The starting design is a nanobody set against a C1q domain-containing protein from the mussel Mytilus. All structures and outcomes here are computed predictions, judged at the interface, rather than measurements.

Target sequence: MSGKLCRLIIIYMSVHLSFATLEDLETRMESKFHHLERLLEKQNERIQRQDEEITQLKNDLANNQKSDLHKEREIAILKELLSKLSRQCTRRNSDNNNVAGNNIAETEKYKRLLVGSIVPTEVQSPRTTAFYAYMSHIDASPGKGHTLKFDVIKTNINGGYNPFSGIFTVPVDGVYVFTFSLRLYSGVYGAYEIIKNAEVEGAAIGIIEGSNTQLQVTETIVFSANKGDIVYVRTHPTLTHTGGVWTNEHGRSMFAGWQI

Starting nanobody: EVQLQESGGGLVQAGGSLRLSCAASGSISSISNMGWYRQAPGKQREVVAVINKDGRASYVDSVKGRFTISRDNAKNTVYLQMNSLKPEDTAVYYCNVELSTYGFSFEWGKGTLVTVSS

Predicted structure:
Amino acid sequence: MSGKLCRLIIIYMSVHLSFATLEDLETRMESKFHHLERLLEKQNERIQRQDEEITQLKNDLANNQKSDLHKEREIAILKELLSKLSRQCTRRNSDNNNVAGNNIAETEKYKRLLVGSIVPTEVQSPRTTAFYAYMSHIDASPGKGHTLKFDVIKTNINGGYNPFSGIFTVPVDGVYVFTFSLRLYSGVYGAYEIIKNAEVEGAAIGIIEGSNTQLQVTETIVFSANKGDIVYVRTHPTLTHTGGVWTNEHGRSMFAGWQI
Amino acid sequence: EVQLQESGGGLVQAGGSLRLSCAASGSISSISNMGWYRQAPGKQREVVAVINKDGRASYVDSVKGRFTISRDNAKNTVYLQMNSLKPEDTAVYYCNVELSTYGFSFEWGKGTLVTVSS
């Protein structure tokens, strides 16, 4: 009889302690849930700000492209005007050939002054396609099949190279030279490929042993490409590799190409 | 002549934290990349984390989210905050600096032992 009463008291206290423990767990879980909700809200706000910035950058890019097209049209008009003026100067020289030679020298001086004042200091040639980009920071552990991103653009004529994707999209049919150079540090075992669309067009390998050795590995290739072809540099998709890709002002990892 | 001194190593239980420091001293004109490497017994020295002079960092996958590299350019010092340490992180940790002036040299610290007990 007393053993049954002791069991009931123990069960009652155990149930009461279990309720207190569950209530404490519930309170802690609710607090964590509210914390996660606030973090999600902050991340959504950040995403919205990033989306707004992307939209603004797209608009700025479109405006820059419109401005470039306008400048190309202005250059064409100025070239036409210069041609007309040069022809007028030639006609005046012909009409005044019986005059002293000083008139010829003065005409050439005048033509030089006109060319100097009419020709803009920045003359663009839209027929030249070229790009050159390099890495701003070390990639300590690139994965398999990883597209290398050369995020600092130094040259991007005709706009084929995208620094965010690391992909060059061929803007004009032609024959192109592509080259990449990667700075590798001791302990690297890496295989790298240059890809056109889905095909491997070139490859380089770096196996660097020792504790204080660095080397540049370079691959240069030449091929015919069509508008819309994509070209990029990647780590080998299936070979295991170690180490990373180094870069700084003393040895930049880079990707470049140009039309012949 | 440049000398590197690591500090902050020691023994810690799994899940613990350590902060490593490496100060560069001597005839220093400028430092480009700085980094932390580690070497476990019988293994090759491997990169852990690197940071450029603008403060952009890169990590090996095994430490991403747990380790944070930082630098103080005024003090020529690089730091490694190591959180959520695992027994697999046990190694001698070395700092490395790339000098960006004449002679393009890499200087290594003497190393500091980190032991993570299970």
């Amino acid at each position: 009889m007393s053993g049954k009463l002791c069991r009931l008291i123990i069960i009652y206290m155990s149930v009461h302690l279990s309720f207190a423990t569950l209530e404490d767990l519930e309170t802690r879980m609710e607090s964590k849930f509210h914390h996660l909700e606030r973090l999600l809200e902050k991340q959504n706000e950040r995403i919205q700000r990033q989306d707004e910035e992307i939209t603004q950058l797209k608009n700025d890019l479109a405006n820059n492209q419109k401005s470039d097209l306008h400048k190309e049209r202005e250059i064409a008009i100025l070239k036409e005007l210069l041609s007309k003026l040069s022809r007028q100067c030639t006609r005046r020289n012909s009409d005044n050939n019986n005059v002293a030679g000083n008139n010829i020298a003065e005409t050439e001086k005048y033509k030089r002054l006109l060319v100097g004042s009419i020709v803009p200091t920045e003359v663009q040639s839209p027929r030249t396609t070229a790009f050159y980009a390099y890495m701003s920071h070390i990639d300590a552990s690139p994965g398999k099949g990883h597209t290398l991103k050369f995020d600092v653009i130094k040259t991007n004529i005709n706009g084929g190279y995208n620094p965010f994707s690391g992909i060059f999209t061929v803007p004009v049919d032609g024959v192109y030279v592509f080259t990449f150079s990667l700075r590798l540090y001791s302990g690297v075992y890496g295989a790298y490929e240059i890809i056109k669309n889905a095909e491997v067009e070139g490859a380089a390998i770096g196996i660097i042993e020792g504790s204080n050795t660095q080397l540049q590995v370079t691959e240069t290739i030449v091929f015919s490409a069509n508008k819309g072809d994509i070209v990029y540099v990647r780590t080998h998709p299936t070979l295991t590799h170690t180490g990373g890709v180094w870069t700084n002002e003393h040895g930049r990892s880079m990707f470049a190409g140009w039309q012949i | 002549e440049v000398q590197l001194q690591e500090s902050g190593g020691g023994l810690v239980q799994a899940g613990g934290s350590l902060r490593l420091s490496c100060a560069a001293s001597g005839s220093i004109s400028s430092i480009s990349n700085m980094g932390w490497y580690r070497q476990a017994p019988g293994k090759q020295r491997e990169v852990v984390a690197v940071i450029n002079k603008d403060g952009r960092a890169s990590y090996v996958d095994s430490v991403k989210g747990r380790f944070t590299i930082s630098r103080d350019n005024a003090k020529n010092t690089v730091y490694l905050q190591m959180n959520s340490l695992k027994p697999e992180d046990t190694a001698v940790y070395y700092c490395n600096v790339e000098l960006s002036t004449y002679g393009f040299s890499f200087e290594w610290g003497k190393g500091t032992l980190v032991t993570v007990s299970s």

Residues are numbered sequentially along each chain, not by an antibody scheme. The binder's CDR2 follows the target loop from S136 to S141, while its V47 and V50 meet the target's W246. The binder's Y37, F106 and W108 gather around the target's Y185. Salt bridges join the binder's K53, R56 and E98 to the target's E249, D151 and R183, respectively.

Q: Is predicted binding preserved, improved or reduced following V50F+F106V?

A: Greatly reduced. The binder's V50 lies against the target's I138 and W246, and its F106 against the target's Y185 and Q214. One side chain grows and the other shrinks, but the variant cannot be placed reliably, so the contacts do not show which matters.

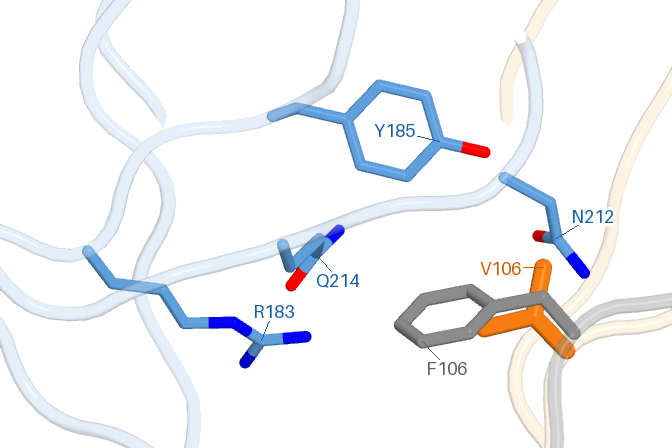
F106V overlaid on the earlier pose near target R183, Y185, N212 and Q214, with the old side chain gray, the new one orange and target residues blue. Here and below, any dashes link polar atoms that lie close in one sampled model; only those that persist from model to model count as bonds in the text.

Q: Would R56L+F106V hurt how the starting design sticks to the target?

A: Yes, it is predicted to hurt badly. The binder's R56 hydrogen-bonds to the target's S136 and H137 and pairs with D151. Leucine can do neither, and valine has less reach than F106. No dependable complex emerges to separate their effects.

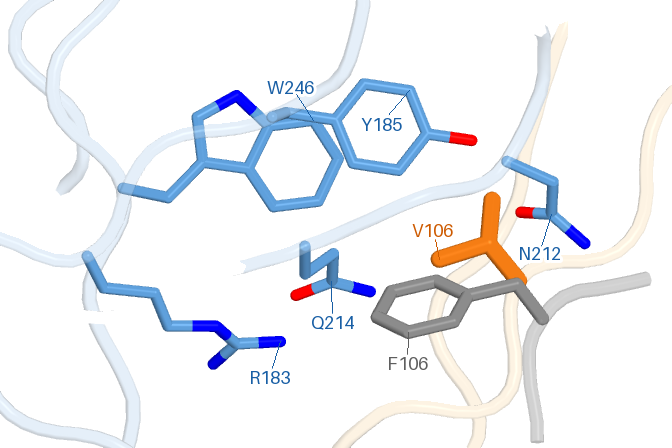
F106V near target R183, Y185, N212, Q214 and W246.

Q: How would binding shift if the starting design took on S58T+F106L?

A: It would likely weaken sharply. The binder's S58, in CDR2, hydrogen-bonds to the target backbone at I138 and A140. Threonine keeps the hydroxyl but adds a methyl group, while leucine removes the ring at 106. Either might disturb the fit, though the new pose is too uncertain to tell.

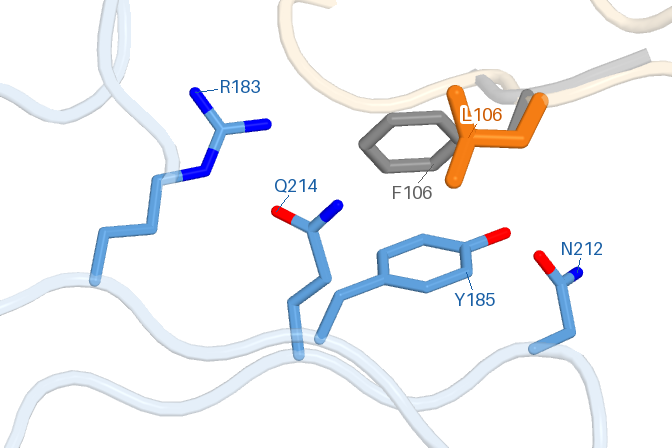
F106L overlaid on the earlier pose near target R183, Y185, N212 and Q214.

Q: Following S32D+Y59E+F104T, is predicted binding preserved, improved or reduced?

A: Improved, and this becomes the best design so far. In CDR1, D32 keeps serine's hydrogen bond to the target's N248 and now also rests against that residue, despite the like charge of the target's E249 nearby. The binder's position 59 only grazes the target before and after.

T104 gives up phenylalanine's packing against the target's H250, which the binder's S100 now meets. The binder's V60 gains contact with the target's A140, while S58 loses its bond to the target's I138. No single mutation can take the credit.

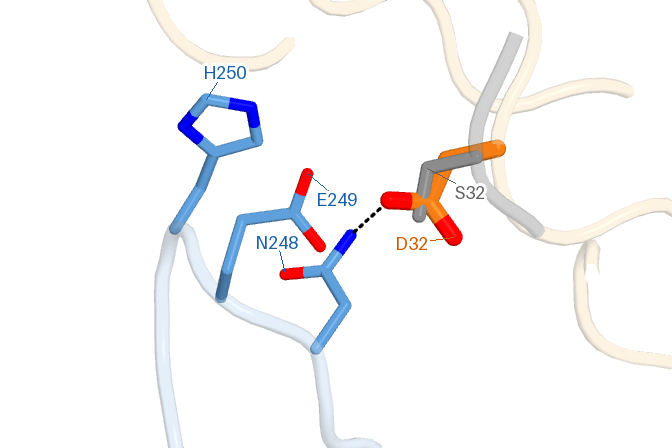
S32D near target N248, E249 and H250.

Q: Would adding N33H+S100T+F106I hurt binding?

A: Yes, a large loss is predicted. The binder's N33 sits against the target's I138 and hydrogen-bonds to the backbone of T247, a position that may not suit a histidine ring. The other mutations put branched side chains by the target's H250 and Y185. With no trustworthy pose, the cause stays open.

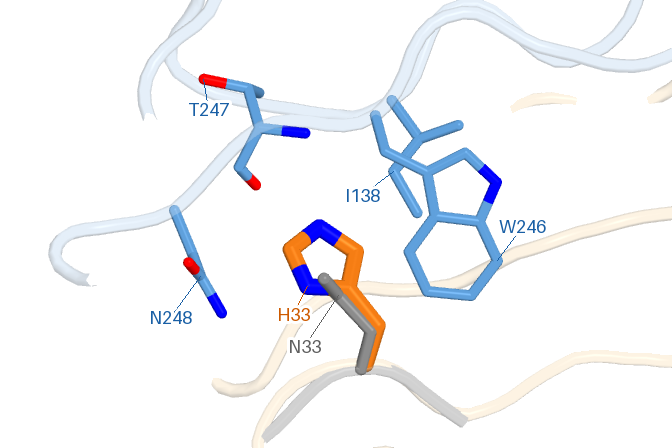
N33H near target I138, W246, T247 and N248.

Q: How would binding shift with R56T+S100K+T104Y?

A: It would probably weaken a great deal. Threonine is much shorter than R56, which reaches the target's S136 and H137, while lysine and tyrosine add bulk near the target's H250. Crowding is possible, but the variant's placement is too doubtful to confirm it.

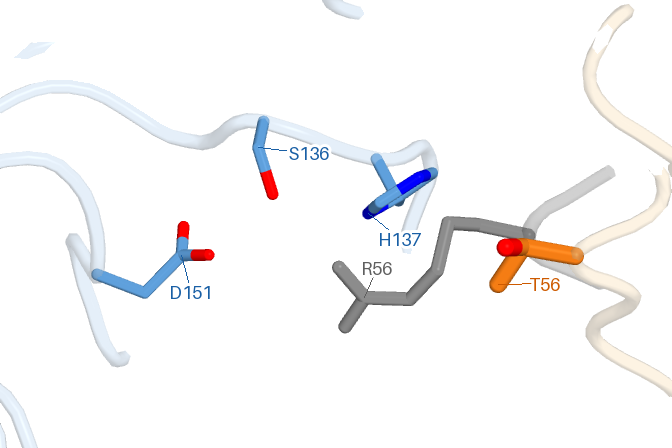
R56T near target S136, H137 and D151.

Q: Is predicted binding preserved, improved or reduced following F106V alone?

A: Heavily reduced. In the best design so far, the binder's F106 leans on the target's Y185, and with valine no convincing complex forms. Since nothing else changes, this version of the binder appears to depend on that phenylalanine.

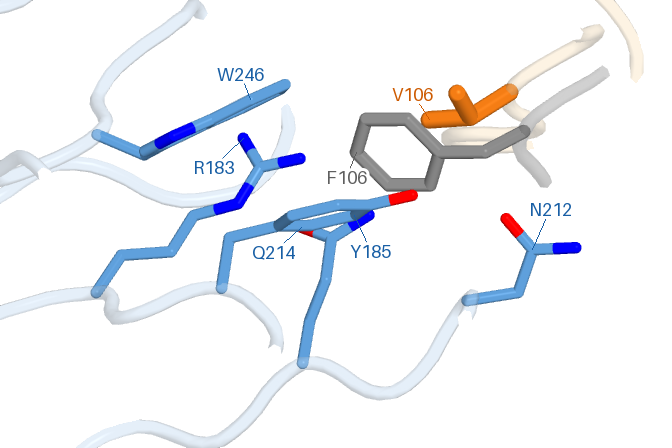
F106V near target R183, Y185, N212, Q214 and W246.

Q: Would D32K+N33M hurt the binder's hold on the target?

A: Yes, it is expected to hurt considerably. Lysine might seem a natural partner for the target's E249, but it replaces an aspartate bonded to the target's N248. Methionine, meanwhile, lacks asparagine's hydrogen-bonding amide. These losses may outweigh any charge attraction, although no reliable pose shows this.

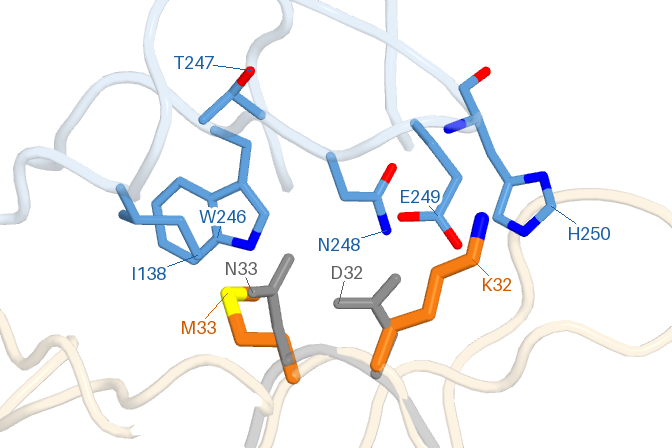
N33M and D32K overlaid on the earlier pose near target I138, W246, T247, N248, E249 and H250.

Q: How would binding shift if the binder took on N33A+R56L+T104H?

A: It would likely fall steeply. Alanine and leucine remove polar groups at two positions that bond to the target's T247, S136 and H137, and histidine enlarges a residue at the interface's edge. The variant finds no clear position, leaving each contribution unknown.

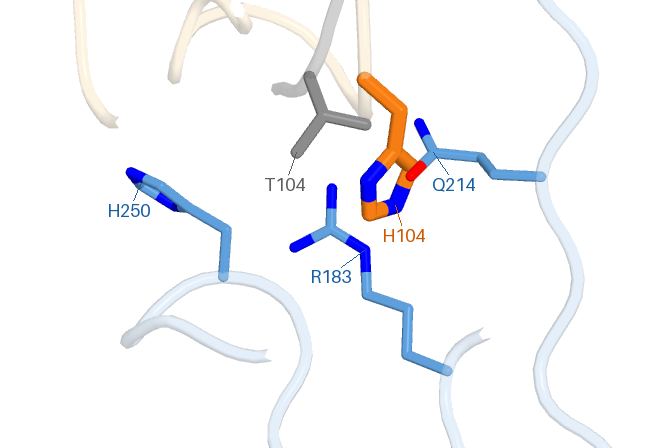
T104H overlaid on the earlier pose near target R183, Q214 and H250.

Q: Following V50L+N52K, is predicted binding preserved, improved or reduced?

A: Much reduced. Leucine keeps a hydrophobic side chain by the target's I138 and W246. Lysine puts a long, charged chain where the binder's N52 bonds to the target's S136 backbone. That looks the harsher change, but an uncertain pose and two simultaneous mutations leave this a guess.

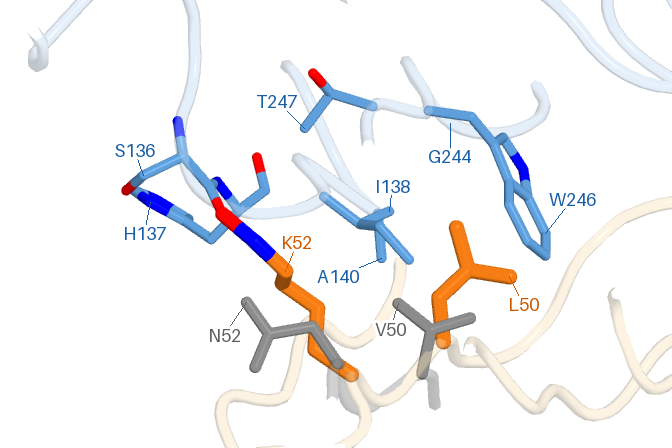
V50L and N52K near target S136, H137, I138, A140, G244, W246 and T247.

Q: Would V50F on its own hurt binding?

A: No, it should actually help, and it joins the best design so far. Like valine, F50 contacts the target's I138 and W246, and its broad ring plausibly covers this hydrophobic patch more fully. In the binder's framework, Y37 gains contact with the target's W246 and a hydrogen bond to the S186 backbone, while V47 meets the target's G243. The loss in round one therefore does not mean that position 50 has no room for a ring.

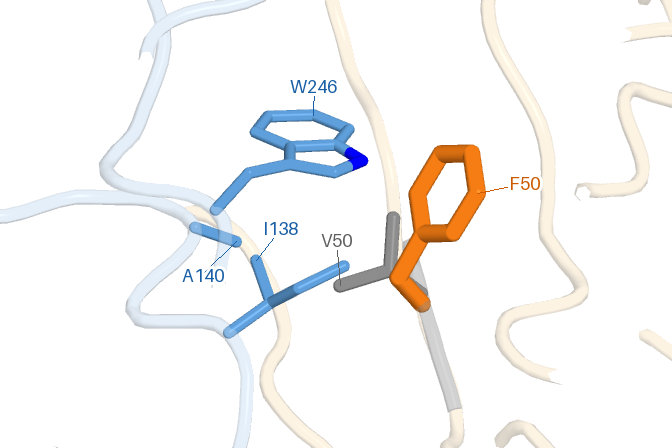
V50F near target I138, A140 and W246.

Q: How would binding shift with E59M+F106Y?

A: It would probably weaken severely. The binder's E59 only brushes the target's A140 and S141, and tyrosine adds just a hydroxyl to the ring facing the target's Y185. Yet the complex can no longer be modelled with confidence, which the old contacts do not readily explain.

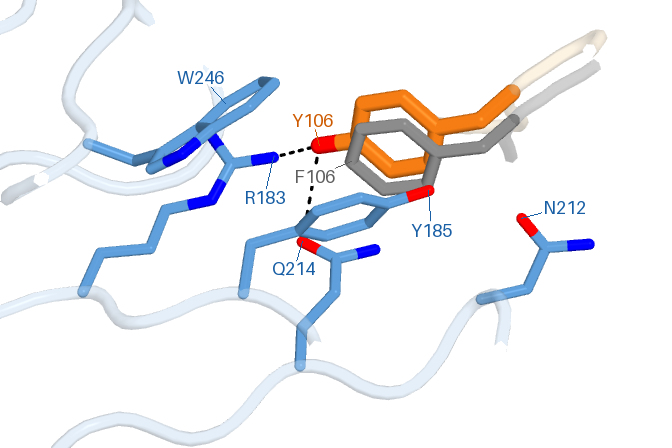
F106Y near target R183, Y185, N212, Q214 and W246.

Q: Is predicted binding preserved, improved or reduced when R56L+F106V is applied to the best design so far?

A: Improved, and both mutations are kept. L56 stays against the target's H137, giving up arginine's hydrogen bond to S136 and salt bridge with D151. V106 keeps contact with the target's Y185, adds W246, and bonds through its own backbone to N212. The binder's V47 and F50 now reach the target's A140, while its Y37 loses its contacts with Y185, S186 and W246.

This same pair fares badly in round two. The mutations kept since then may let the binder settle differently, so that smaller hydrophobic side chains fit.

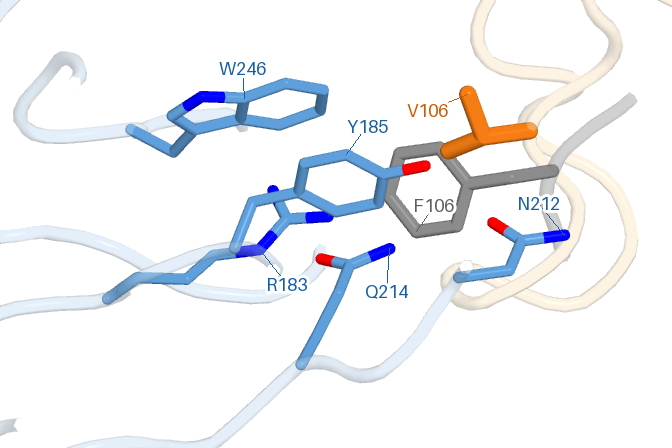
F106V near target R183, Y185, N212, Q214 and W246.

Q: Would N33Y+N52S hurt binding?

A: Yes, the predicted damage is large. These two binder asparagines bond to the target backbone at T247 and S136. Tyrosine may be too long and serine too short to reproduce those bonds, though there is no credible pose to check.

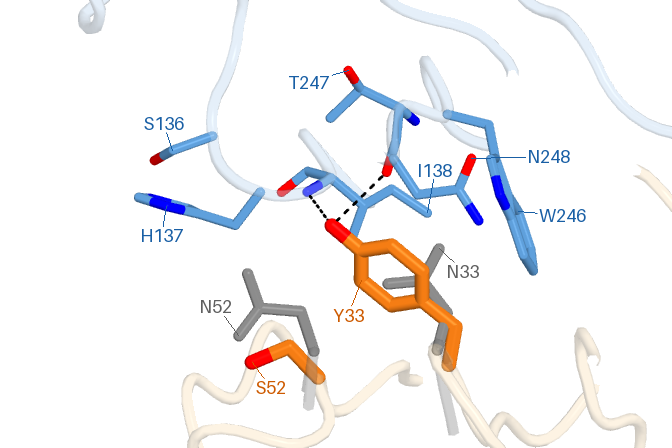
N33Y and N52S near target S136, H137, I138, W246, T247 and N248.

Q: How would binding shift if the binder took on N33T+T104N?

A: It would likely drop markedly. The binder's T104 only skims the target's Q214, so suspicion falls on losing N33's bond to the target's T247. That remains an inference, since both change together and the variant cannot be positioned with certainty.

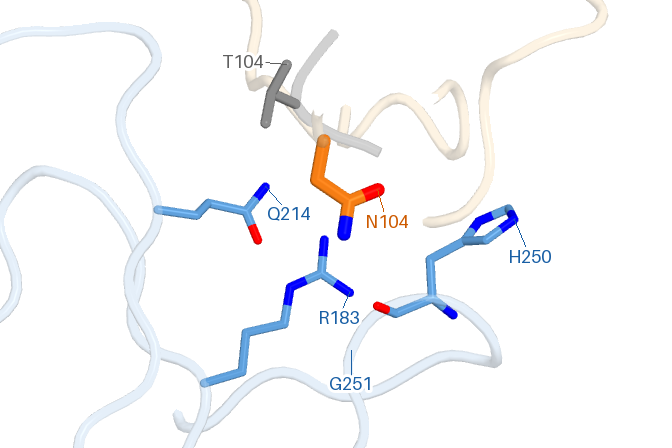
T104N near target R183, Q214, H250 and G251.

Q: Following N96D, is predicted binding preserved, improved or reduced?

A: Strongly reduced. The binder's N96, at the base of CDR3, makes only slight contact with the target's W246, so contacts alone do not explain why a reliable pose disappears. Aspartate has a similar shape, but its charge may be costly beside that hydrophobic ring.

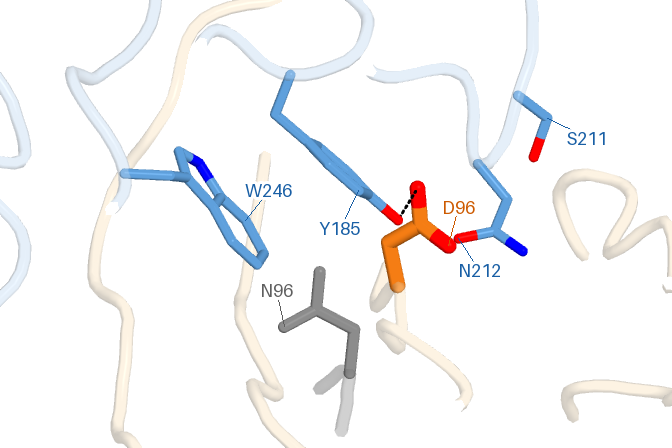
N96D near target Y185, S211, N212 and W246.

The best design overall comes from round thirteen and carries S32D+V50F+R56L+Y59E+F104T+F106V. It is predicted to bind far better than the start, with a confidently modelled interface.

Final nanobody: EVQLQESGGGLVQAGGSLRLSCAASGSISSIDNMGWYRQAPGKQREVVAFINKDGLASEVDSVKGRFTISRDNAKNTVYLQMNSLKPEDTAVYYCNVELSTYGTSVEWGKGTLVTVSS

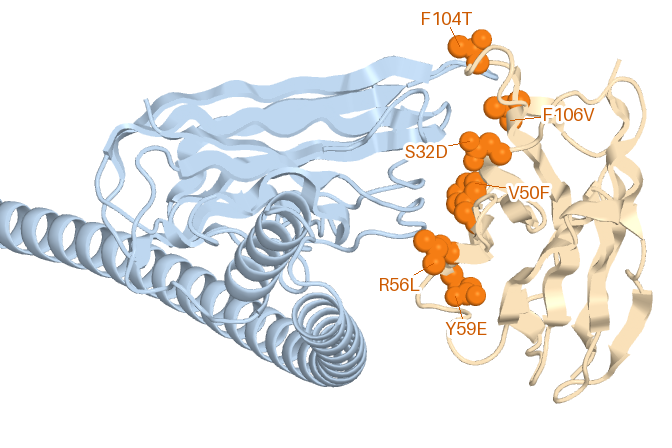
The whole final complex, with the target pale blue, the binder pale orange and side chains that differ from the start as orange spheres.

The predictions favor hydrophobic cover over the target's I138, A140, W246 and Y185. On the binder, that means an aromatic ring at 50, supported by V47, V60 and W108. Leucine at 56 and valine at 106 are favored together, and only alongside the other retained mutations.

Around this core, the favored design keeps short polar side chains: D32 for the target's N248, and N33, N52 and S58 for the target backbone at T247, S136 and A140. The binder's K53 and E98 keep their salt bridges with the target's E249 and R183, though neither is tested by mutation.

The predictions argue against a negative charge at binder position 96. They also discourage replacing N33, N52 or S58, although those positions only ever change in combination with others. Above all, they favor judging a mutation in context, since the same pair can lose in one binder and win in a close relative.